Biochemist: The target is cytochrome c oxidase assembly factor 6 from Hanseniaspora: MWIPFISKKKPIDNQEHAPDRQSRKQCWEKRDEFFSCLDKINILNSLDPNNSKIIKSNCSKEKSEFEQNCATSWISYFQEKRIAEYKRSLVMKESEESLKKK

The starting design is a 94-residue minibinder: PIEEIKRLREEIKRAAREGNEELFLRKFEELYPALEKLAEIAKENGLSPVEQRMLFNDALVELARDLGVELGGPLSKEEAKEIVMEGYEEAKAQ

This is the structural model for those sequences.
């Protein structure tokens, strides 16, 4: 079923096939540039609305290029993964420290 | 489940080095039920939907890297097969 008012898909989002190697590489490069910018301003949760203003003020170019060069599902996945991996590393570090006290 | 996934990855790598496409594809197909089991166990242990998806995708990413290619991000099974076939051809050529 077609829903006309929701037809804002980027060309890269309409894939019957996996993105080619050049498209994947370009996406990764822009992802890394955006994440590096977030690191410089010490922002972990790039999906938190409370951080939206500081990200827009400092990393809007990098964010825009990341969002234009990656499929929408990849954009969400990479940001969620970055946040989850950091949180997991904190839990693992705390667990190791607790075991050492014993 | 984790041990089965490790075994399948090794069999897939060996099949690629030996040029055995039939075995490569068969073992790749077997990987998916094993990854689904891993995701189910993660869910039962309280991991978030994101973390379940990460475990699933991380295994595929590692397999692709074993074959000399980068998977890149979340893909359908058919899309992932396309990329791992790139890796098959590259591993066979080595």
């Amino acid at each position: 079923m077609w829903i006309p008012f929701i037809s804002k898909k980027k060309p890269i989002d309409n894939q019957e096939h996996a993105p080619d190697r050049q498209s994947r590489k370009q996406c990764w490069e822009k992802r890394d540039e955006f994440f590096s910018c977030l690191d410089k301003i010490n922002i972990l949760n790039s999906l938190d609305p409370n951080n939206s203003k500081i990200i827009k003020s400092n990393c809007s170019k990098e964010k825009s290029e990341f969002e234009q060069n990656c499929a929408t599902s990849w954009i969400s996945y990479f940001q969620e993964k970055r946040i989850a991996e950091y949180k997991r590393s904190l839990v693992m570090k705390e667990s190791e420290e607790s075991l050492k006290k014993k | 489940p984790i041990e089965e996934i490790k075994r399948l990855r090794e069999e897939i790598k060996r099949a690629a080095r030996e040029g055995n496409e039939e075995l490569f594809l068969r073992k790749f197909e077997e990987l998916y039920p094993a990854l689904e089991k891993l995701a189910e166990i993660a869910k039962e242990n309280g991991l978030s939907p994101v973390e379940q998806r990460m475990l699933f995708n991380d295994a595929l990413v590692e397999l692709a890297r074993d074959l000399g290619v980068e998977l890149g991000g979340p893909l359908s099974k058919e899309e992932a097969k396309e990329i791992v076939m790139e890796g098959y051809e590259e591993a066979k050529a080595q």

How does it sit on the target?

Structural biologist: All structures and binding outcomes here are computed, not measured. On binder helix 3, Val50, Met54 and Asn57 lie along the target helix bearing Tyr77, Glu80 and Ala84, while Asp58 forms a salt bridge with target Lys81. The following binder loop hydrogen-bonds through its backbone to target Arg24, Trp28 and Trp74. Binder helix 4 rests against target His17 and Ala18 and pairs glutamates with target Arg21 and Arg24. Each trial mutates the baseline, meaning the best binder so far.

Biochemist: What does Val50Trp/Val69Glu/Glu70Leu do? Val50 rests on target Glu80, Val69 grazes target Arg21, and Glu70 contacts target Arg24 and Trp28.

Structural biologist: Predicted binding is reduced. The binder cannot be placed reliably, so the contacts do not reveal which mutation is responsible.

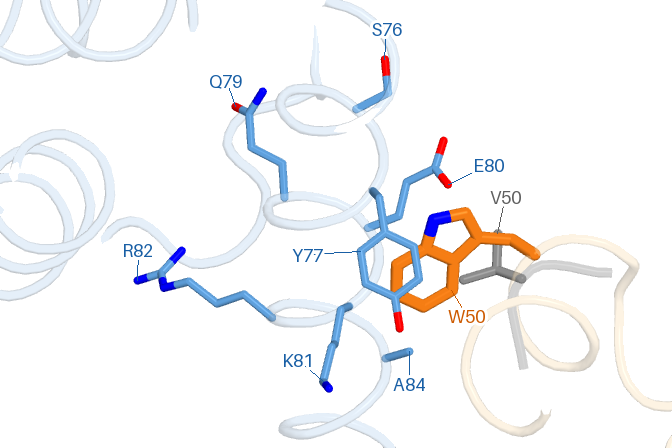
Val50Trp laid onto the earlier pose near target Tyr77 and Glu80, with the old side chain gray, the new one orange and target residues blue. In every panel, a dashed line is a polar contact in that particular model; the text counts only contacts that most of the models share.

Biochemist: And Glu86Ala/Glu90Asp? Both glutamates form salt bridges with target Arg21, and Glu86 also with target Arg24.

Structural biologist: That is expected to hurt, and no dependable pose emerges. Removing one carboxylate and shortening the other's reach probably weakens the pairing with those arginines.

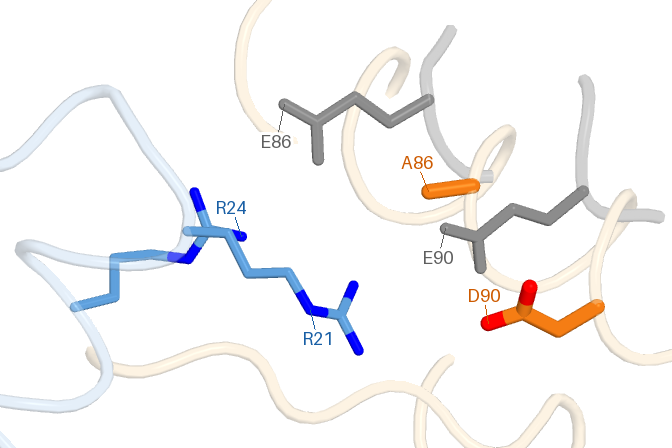
Glu86Ala/Glu90Asp beside target Arg21 and Arg24.

Biochemist: What about Val50Leu/Arg53Lys in helix 3? Val50 meets target Glu80, and Arg53 only brushes target Tyr77.

Structural biologist: Predicted binding is greatly improved, making this the baseline. Leu50 keeps its contact, and Lys53 settles against target Tyr77 as binder Asn57 eases away. Lysine's flexible hydrocarbon stem may suit the aromatic ring, but either mutation could supply the gain.

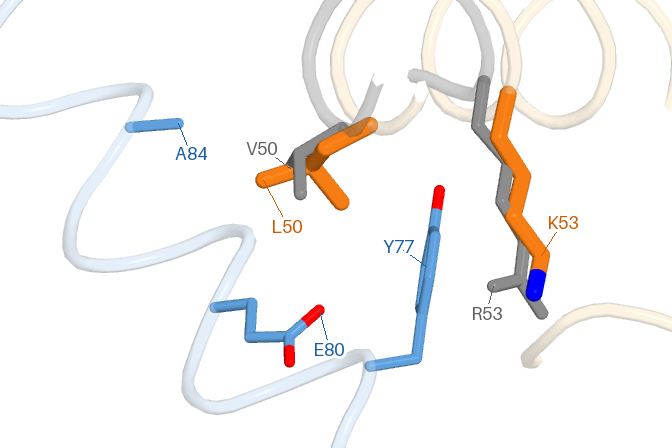
Val50Leu/Arg53Lys with target Tyr77, Glu80 and Ala84.

Biochemist: Next is Ala39Val/Asn57Tyr. Ala39, in helix 2, has no stable target contact, and Asn57 now just grazes target Tyr77.

Structural biologist: This variant is less likely to bind, by the model. Tyr57 also only grazes the ring, and binder Gly72 gains a backbone hydrogen bond to target Trp28. Neither explains the decline.

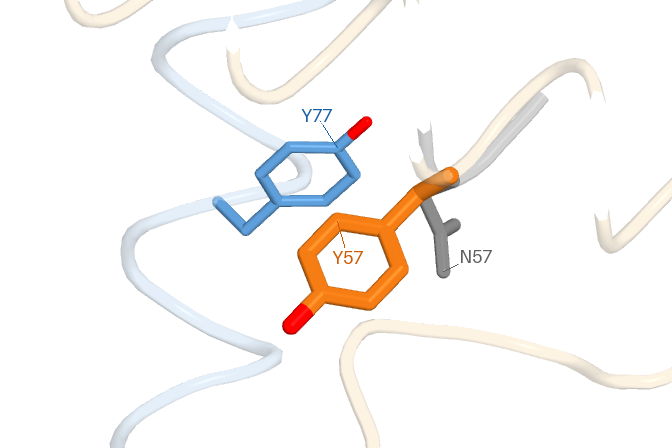
Asn57Tyr beside target Tyr77.

Biochemist: What about Asn57Tyr alone, from that same light contact?

Structural biologist: Predicted binding is reduced. Tyr57 packs against target Tyr77, the Gly72 bond appears, and binder Asp58 no longer sits near the like-charged target Glu85. These changes look favorable, so the cost is unexplained.

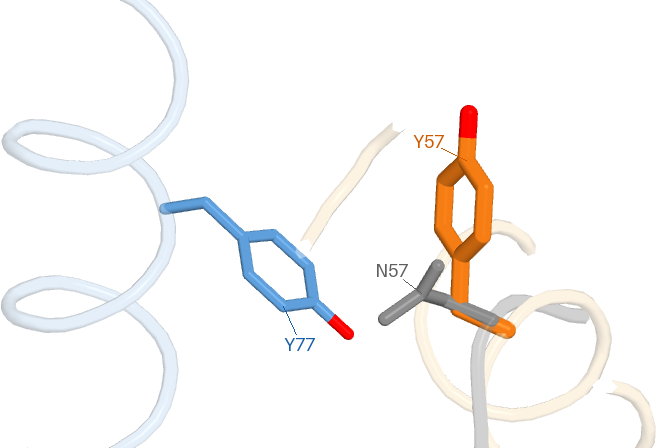
Asn57Tyr with target Tyr77.

Biochemist: And Ser76Thr, at a loop position with no lasting target contact?

Structural biologist: It is expected to hurt badly. Thr76 finds no partner either, although binder Asn57 regains its packing against target Tyr77. Threonine's branched side chain might disturb the turn into helix 4.

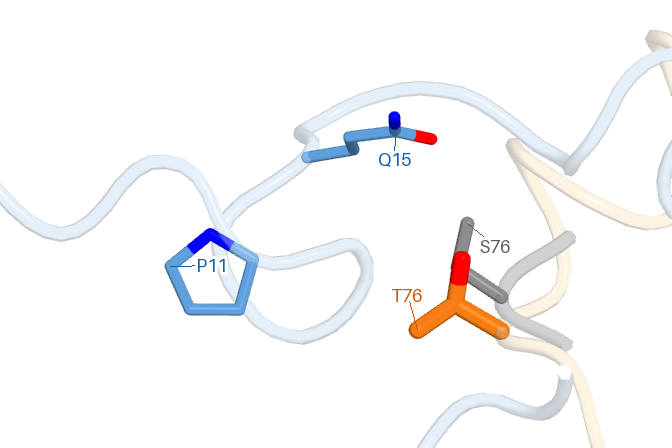
Ser76Thr near target Pro11 and Gln15.

Biochemist: How does Asn57Tyr/Glu62Ala fare? Asn57 skims target Tyr77, while Glu62, also in helix 3, has no steady partner on the target.

Structural biologist: The model makes binding less likely. Tyr57 lies against the target ring and Ala62 stays uninvolved, so removing that charge does not rescue the tyrosine.

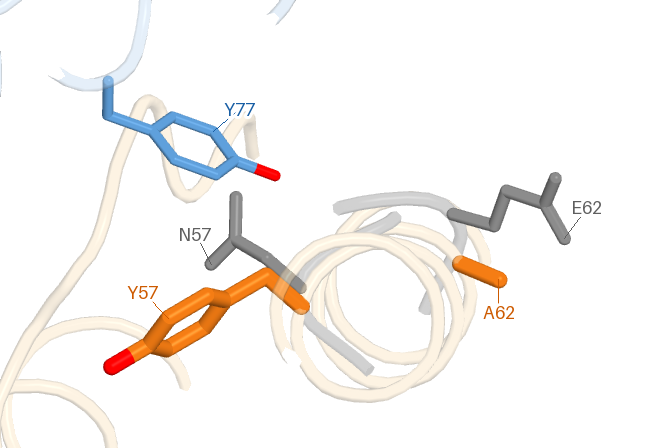
Asn57Tyr/Glu62Ala with target Tyr77.

Biochemist: What of Glu10Arg/Arg17Lys/Ile83Val? The first two, in helix 1, lack stable target contacts; Ile83, in helix 4, rests on target Ala18 and Arg24.

Structural biologist: Predicted binding is improved, and all three carry forward. Val83 keeps the packing against target Arg24 but gives up Ala18. A smaller side chain may fit more comfortably, though the helix 1 mutations could also contribute.

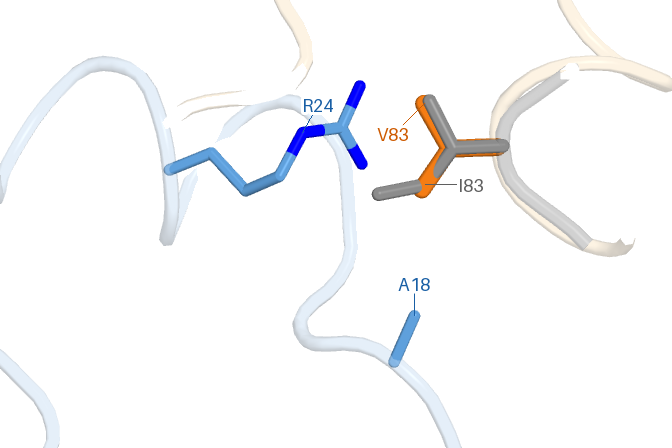
Ile83Val beside target Ala18 and Arg24.

Biochemist: And Pro33Ser/Ala39Val? Neither helix 2 residue steadily touches the target.

Structural biologist: The pair is expected to help and joins the baseline. Neither new residue engages the target, and binder Pro74 loses its packing against target Trp74, so contacts do not explain the gain. Replacing proline, which lacks a backbone amide hydrogen, might steady the helix, but that mutation is not tested alone.

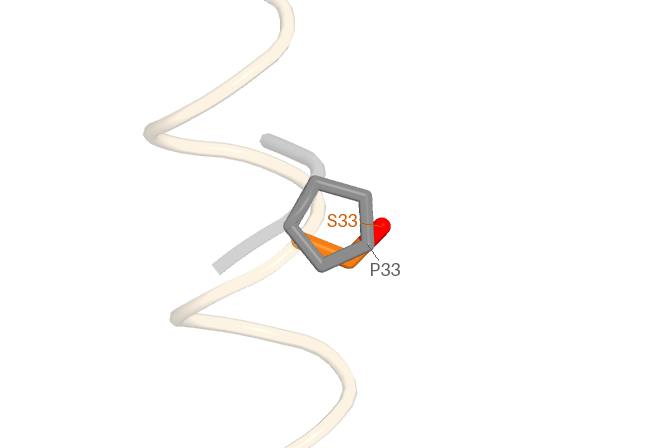
Pro33Ser, with no target residue close enough to draw.

Biochemist: What happens with Glu36Lys/Asn57Tyr? Glu36, in helix 2, has no regular target contact, while Asn57 packs against target Tyr77 in this baseline.

Structural biologist: Predicted binding is reduced. Lys36 finds no partner and Tyr57 scarcely meets the ring, although binder Pro74 regains its packing against target Trp74.

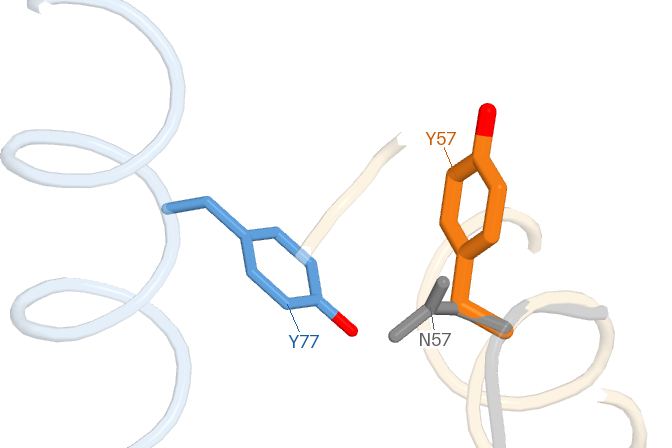
Asn57Tyr next to target Tyr77.

Biochemist: Then Gly73Tyr/Glu79Ala? Gly73, in the loop, lightly touches target Trp74, Tyr77 and Phe78; Glu79, in helix 4, lies against target His17 and Ala18.

Structural biologist: Binding becomes far less likely, by the model. Tyr73 packs against those aromatics and hydrogen-bonds to target Asp13, Ser73 and Trp74, while Ala79 retains its neighbors. However, binder Leu71 loses its backbone hydrogen bond to target Arg24. The added bulk may displace the loop, though losing Glu79's charge could matter too.

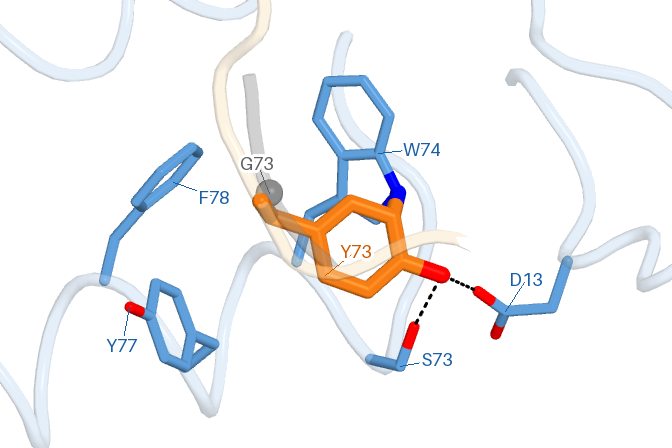
Gly73Tyr among target Asp13, Ser73, Trp74, Tyr77 and Phe78.

Biochemist: And Asn57Tyr by itself on this baseline, where the asparagine rests against target Tyr77?

Structural biologist: It is expected to hurt. Tyr57 makes only glancing contact. Since tyrosine loses whether or not it packs, I infer that this position prefers the smaller asparagine, for reasons the contacts leave unclear.

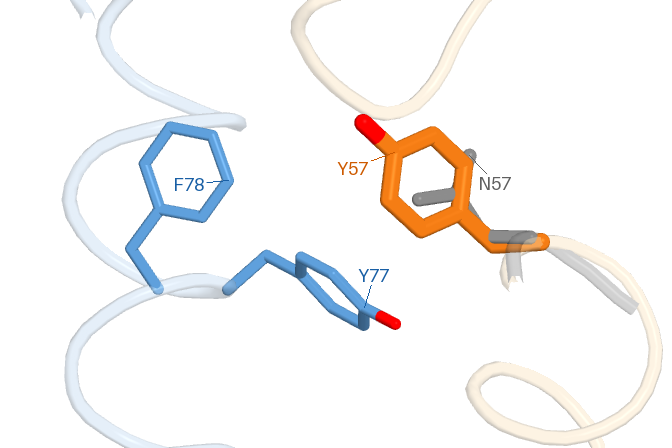
Asn57Tyr near target Tyr77 and Phe78.

Biochemist: What about Gly73Glu/Ala91Met? Gly73 skims the target aromatics, and Ala91, in helix 4, has no persistent target contact.

Structural biologist: Predicted binding is sharply reduced. Glu73 forms a salt bridge with target Arg24 and a hydrogen bond to target Trp28, while Met91 stays uninvolved. Binder Leu71 again loses its backbone bond, suggesting that side chains at 73 disrupt the loop's fit, although neither trial isolates that position.

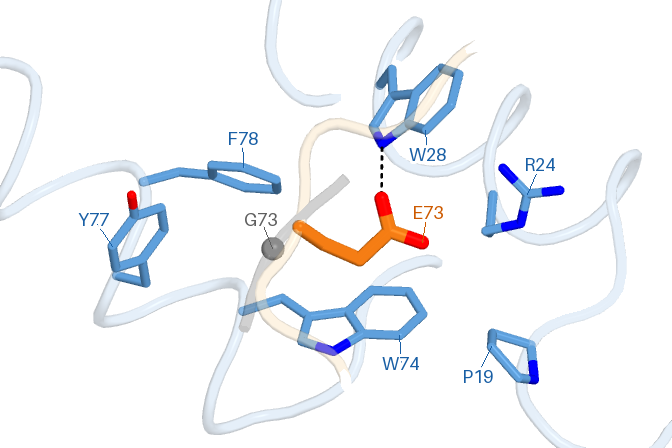
Gly73Glu among target Arg24, Trp28, Trp74 and Phe78.

Biochemist: How about Glu70Gln? Glu70 lies against target Trp28, and its backbone hydrogen-bonds to target Arg24.

Structural biologist: This is more likely to bind, by the model, and becomes the baseline. Gln70 preserves those interactions. Binder Val61 gains packing and Gly72 a backbone hydrogen bond, both with target Trp28, and binder Pro74 again packs against target Trp74. A neutral amide may sit more easily beside tryptophan, letting the loop settle.

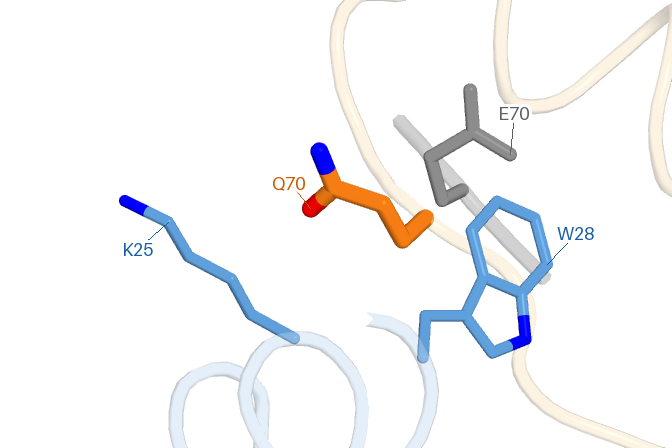
Glu70Gln beside target Lys25 and Trp28.

Biochemist: And Val83Tyr, where valine leans on target Arg24?

Structural biologist: Predicted binding is greatly reduced. Tyr83 still meets that arginine, but the pose shifts. Binder Gly68 and Leu71 lose their backbone bonds to target Arg21 and Arg24, and binder Val61 leaves target Trp28. The ring is probably too large here.

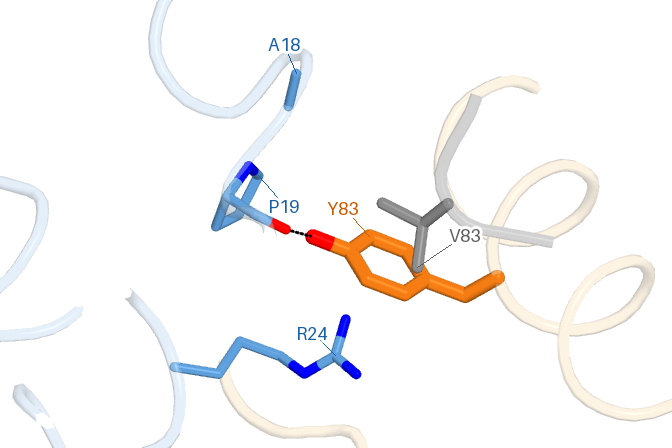
Val83Tyr with target Ala18, Pro19 and Arg24.

Biochemist: What does Leu71Met/Glu79Tyr/Val83Gln do? Leu71's backbone and Val83 both engage target Arg24, and Glu79 contacts target His17 and Ala18.

Structural biologist: It is expected to hurt severely, and the binder's placement becomes uncertain. Crowding around target Arg24 is plausible, but the three effects cannot be separated.

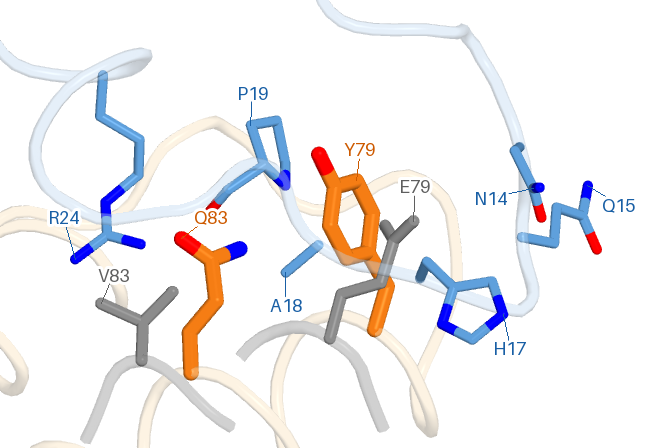
Glu79Tyr/Val83Gln near target His17, Ala18 and Arg24.

Biochemist: Next comes Leu50Phe/Glu82Asp. Leu50 touches target Tyr77 and Glu80; Glu82 hydrogen-bonds to target His17 and the backbone of target Ala18.

Structural biologist: The model finds binding much less likely. Phe50 additionally reaches target Lys81, but binder Met54 loses target Tyr77, and Asp82 loses the hydrogen bonds. Aspartate may be too short, phenylalanine may crowd its neighbor, or both.

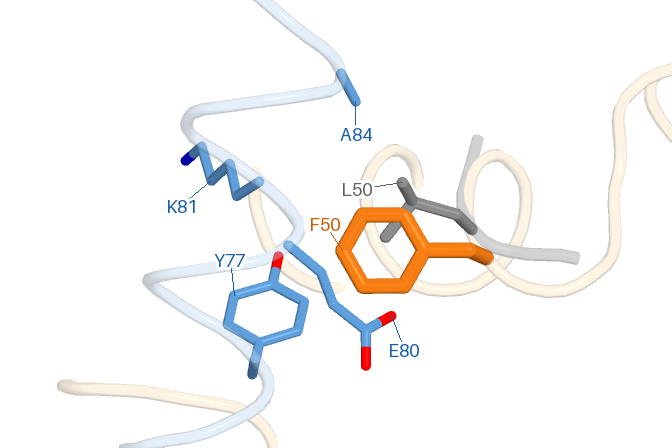
Leu50Phe with target Tyr77, Glu80, Lys81 and Ala84, the old binder laid onto the new pose.

Biochemist: And Gly68Ser/Pro74Ser? Their backbones bond to target Arg21 and Trp74 respectively, and the proline nestles against target Trp74 and Tyr77.

Structural biologist: Predicted binding is strongly reduced, with no trustworthy pose. Glycine permits unusual backbone angles and proline restricts them, so either serine could alter the loop's shape.

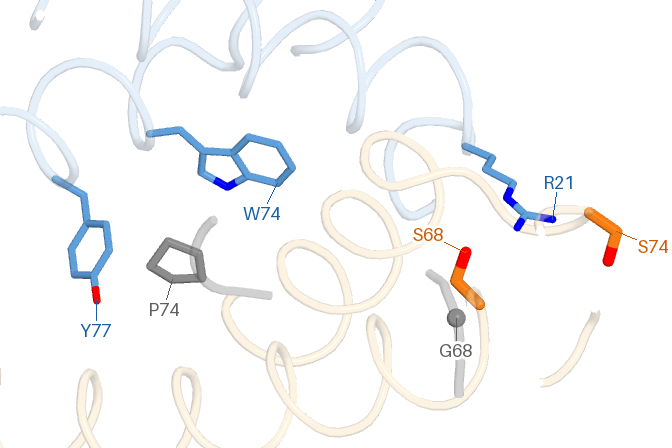
Gly68Ser/Pro74Ser laid onto the earlier pose, with target Arg21, Trp74 and Tyr77.

Biochemist: What about Lys53Arg/Gln70Glu/Leu75Pro? Lys53 touches target Tyr77, Gln70 target Arg24 and Trp28, and Leu75 target Ala18 and Trp74.

Structural biologist: That is expected to hurt greatly, and the model cannot place the binder with confidence. It undoes the favorable Glu70Gln, and proline may strain the loop, but each mutation's share is unknown.

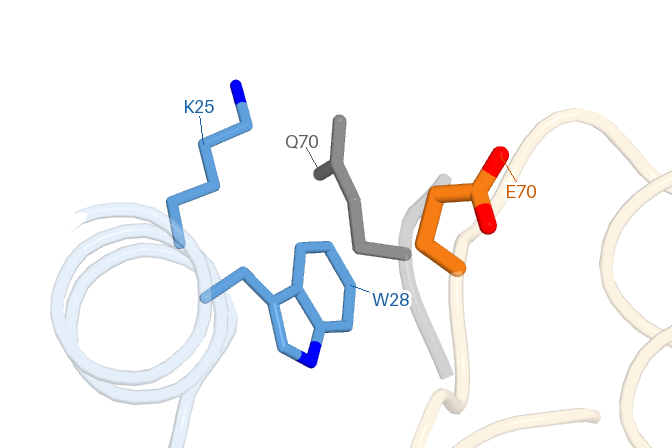
Gln70Glu beside target Lys25 and Trp28.

Biochemist: Which design is best overall?

Structural biologist: The one carrying Glu10Arg/Arg17Lys/Pro33Ser/Ala39Val/Val50Leu/Arg53Lys/Glu70Gln/Ile83Val. Its predicted binding is greatly improved over the start, and its interface is modelled with confidence: PIEEIKRLRREIKRAAKEGNEELFLRKFEELYSALEKLVEIAKENGLSPLEQKMLFNDALVELARDLGVQLGGPLSKEEAKEVVMEGYEEAKAQ

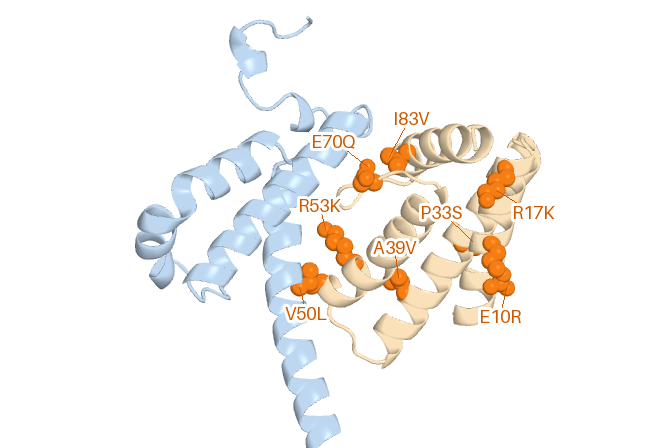
The final complex, with the target pale blue, the binder pale orange and side chains that differ from the start as orange spheres.

Biochemist: So what does this target want from a binder?

Structural biologist: The predictions favor three contact regions. On binder helix 3, they favor flexible, nonaromatic Leu50, Lys53 and Met54 and a compact Asn57 around target Tyr77, with Asp58 pairing with target Lys81 and Val61 against target Trp28.

In the binder loop, they favor backbone hydrogen bonds from Gly68, Gln70, Leu71, Gly72 and Pro74 to target Arg21, Arg24, Trp28 and Trp74. That goes with a neutral amide at 70, glycine at 73, and nonpolar Pro74 and Leu75 against target Trp74.

On binder helix 4, they favor a small hydrophobic residue at 83 and the long reach of glutamate: Glu79 and Glu82 at target His17 and Ala18, Glu86 at target Arg24, and Glu90 at target Arg21.

They disfavor tyrosine at binder positions 57 and 83 and threonine at 76, each tested alone. Combined mutations also argue against aromatics at 50, bulk at 73 and shortened helix 4 acids. Extra side-chain contacts are not expected to help when they come at the cost of the loop's backbone hydrogen bonds.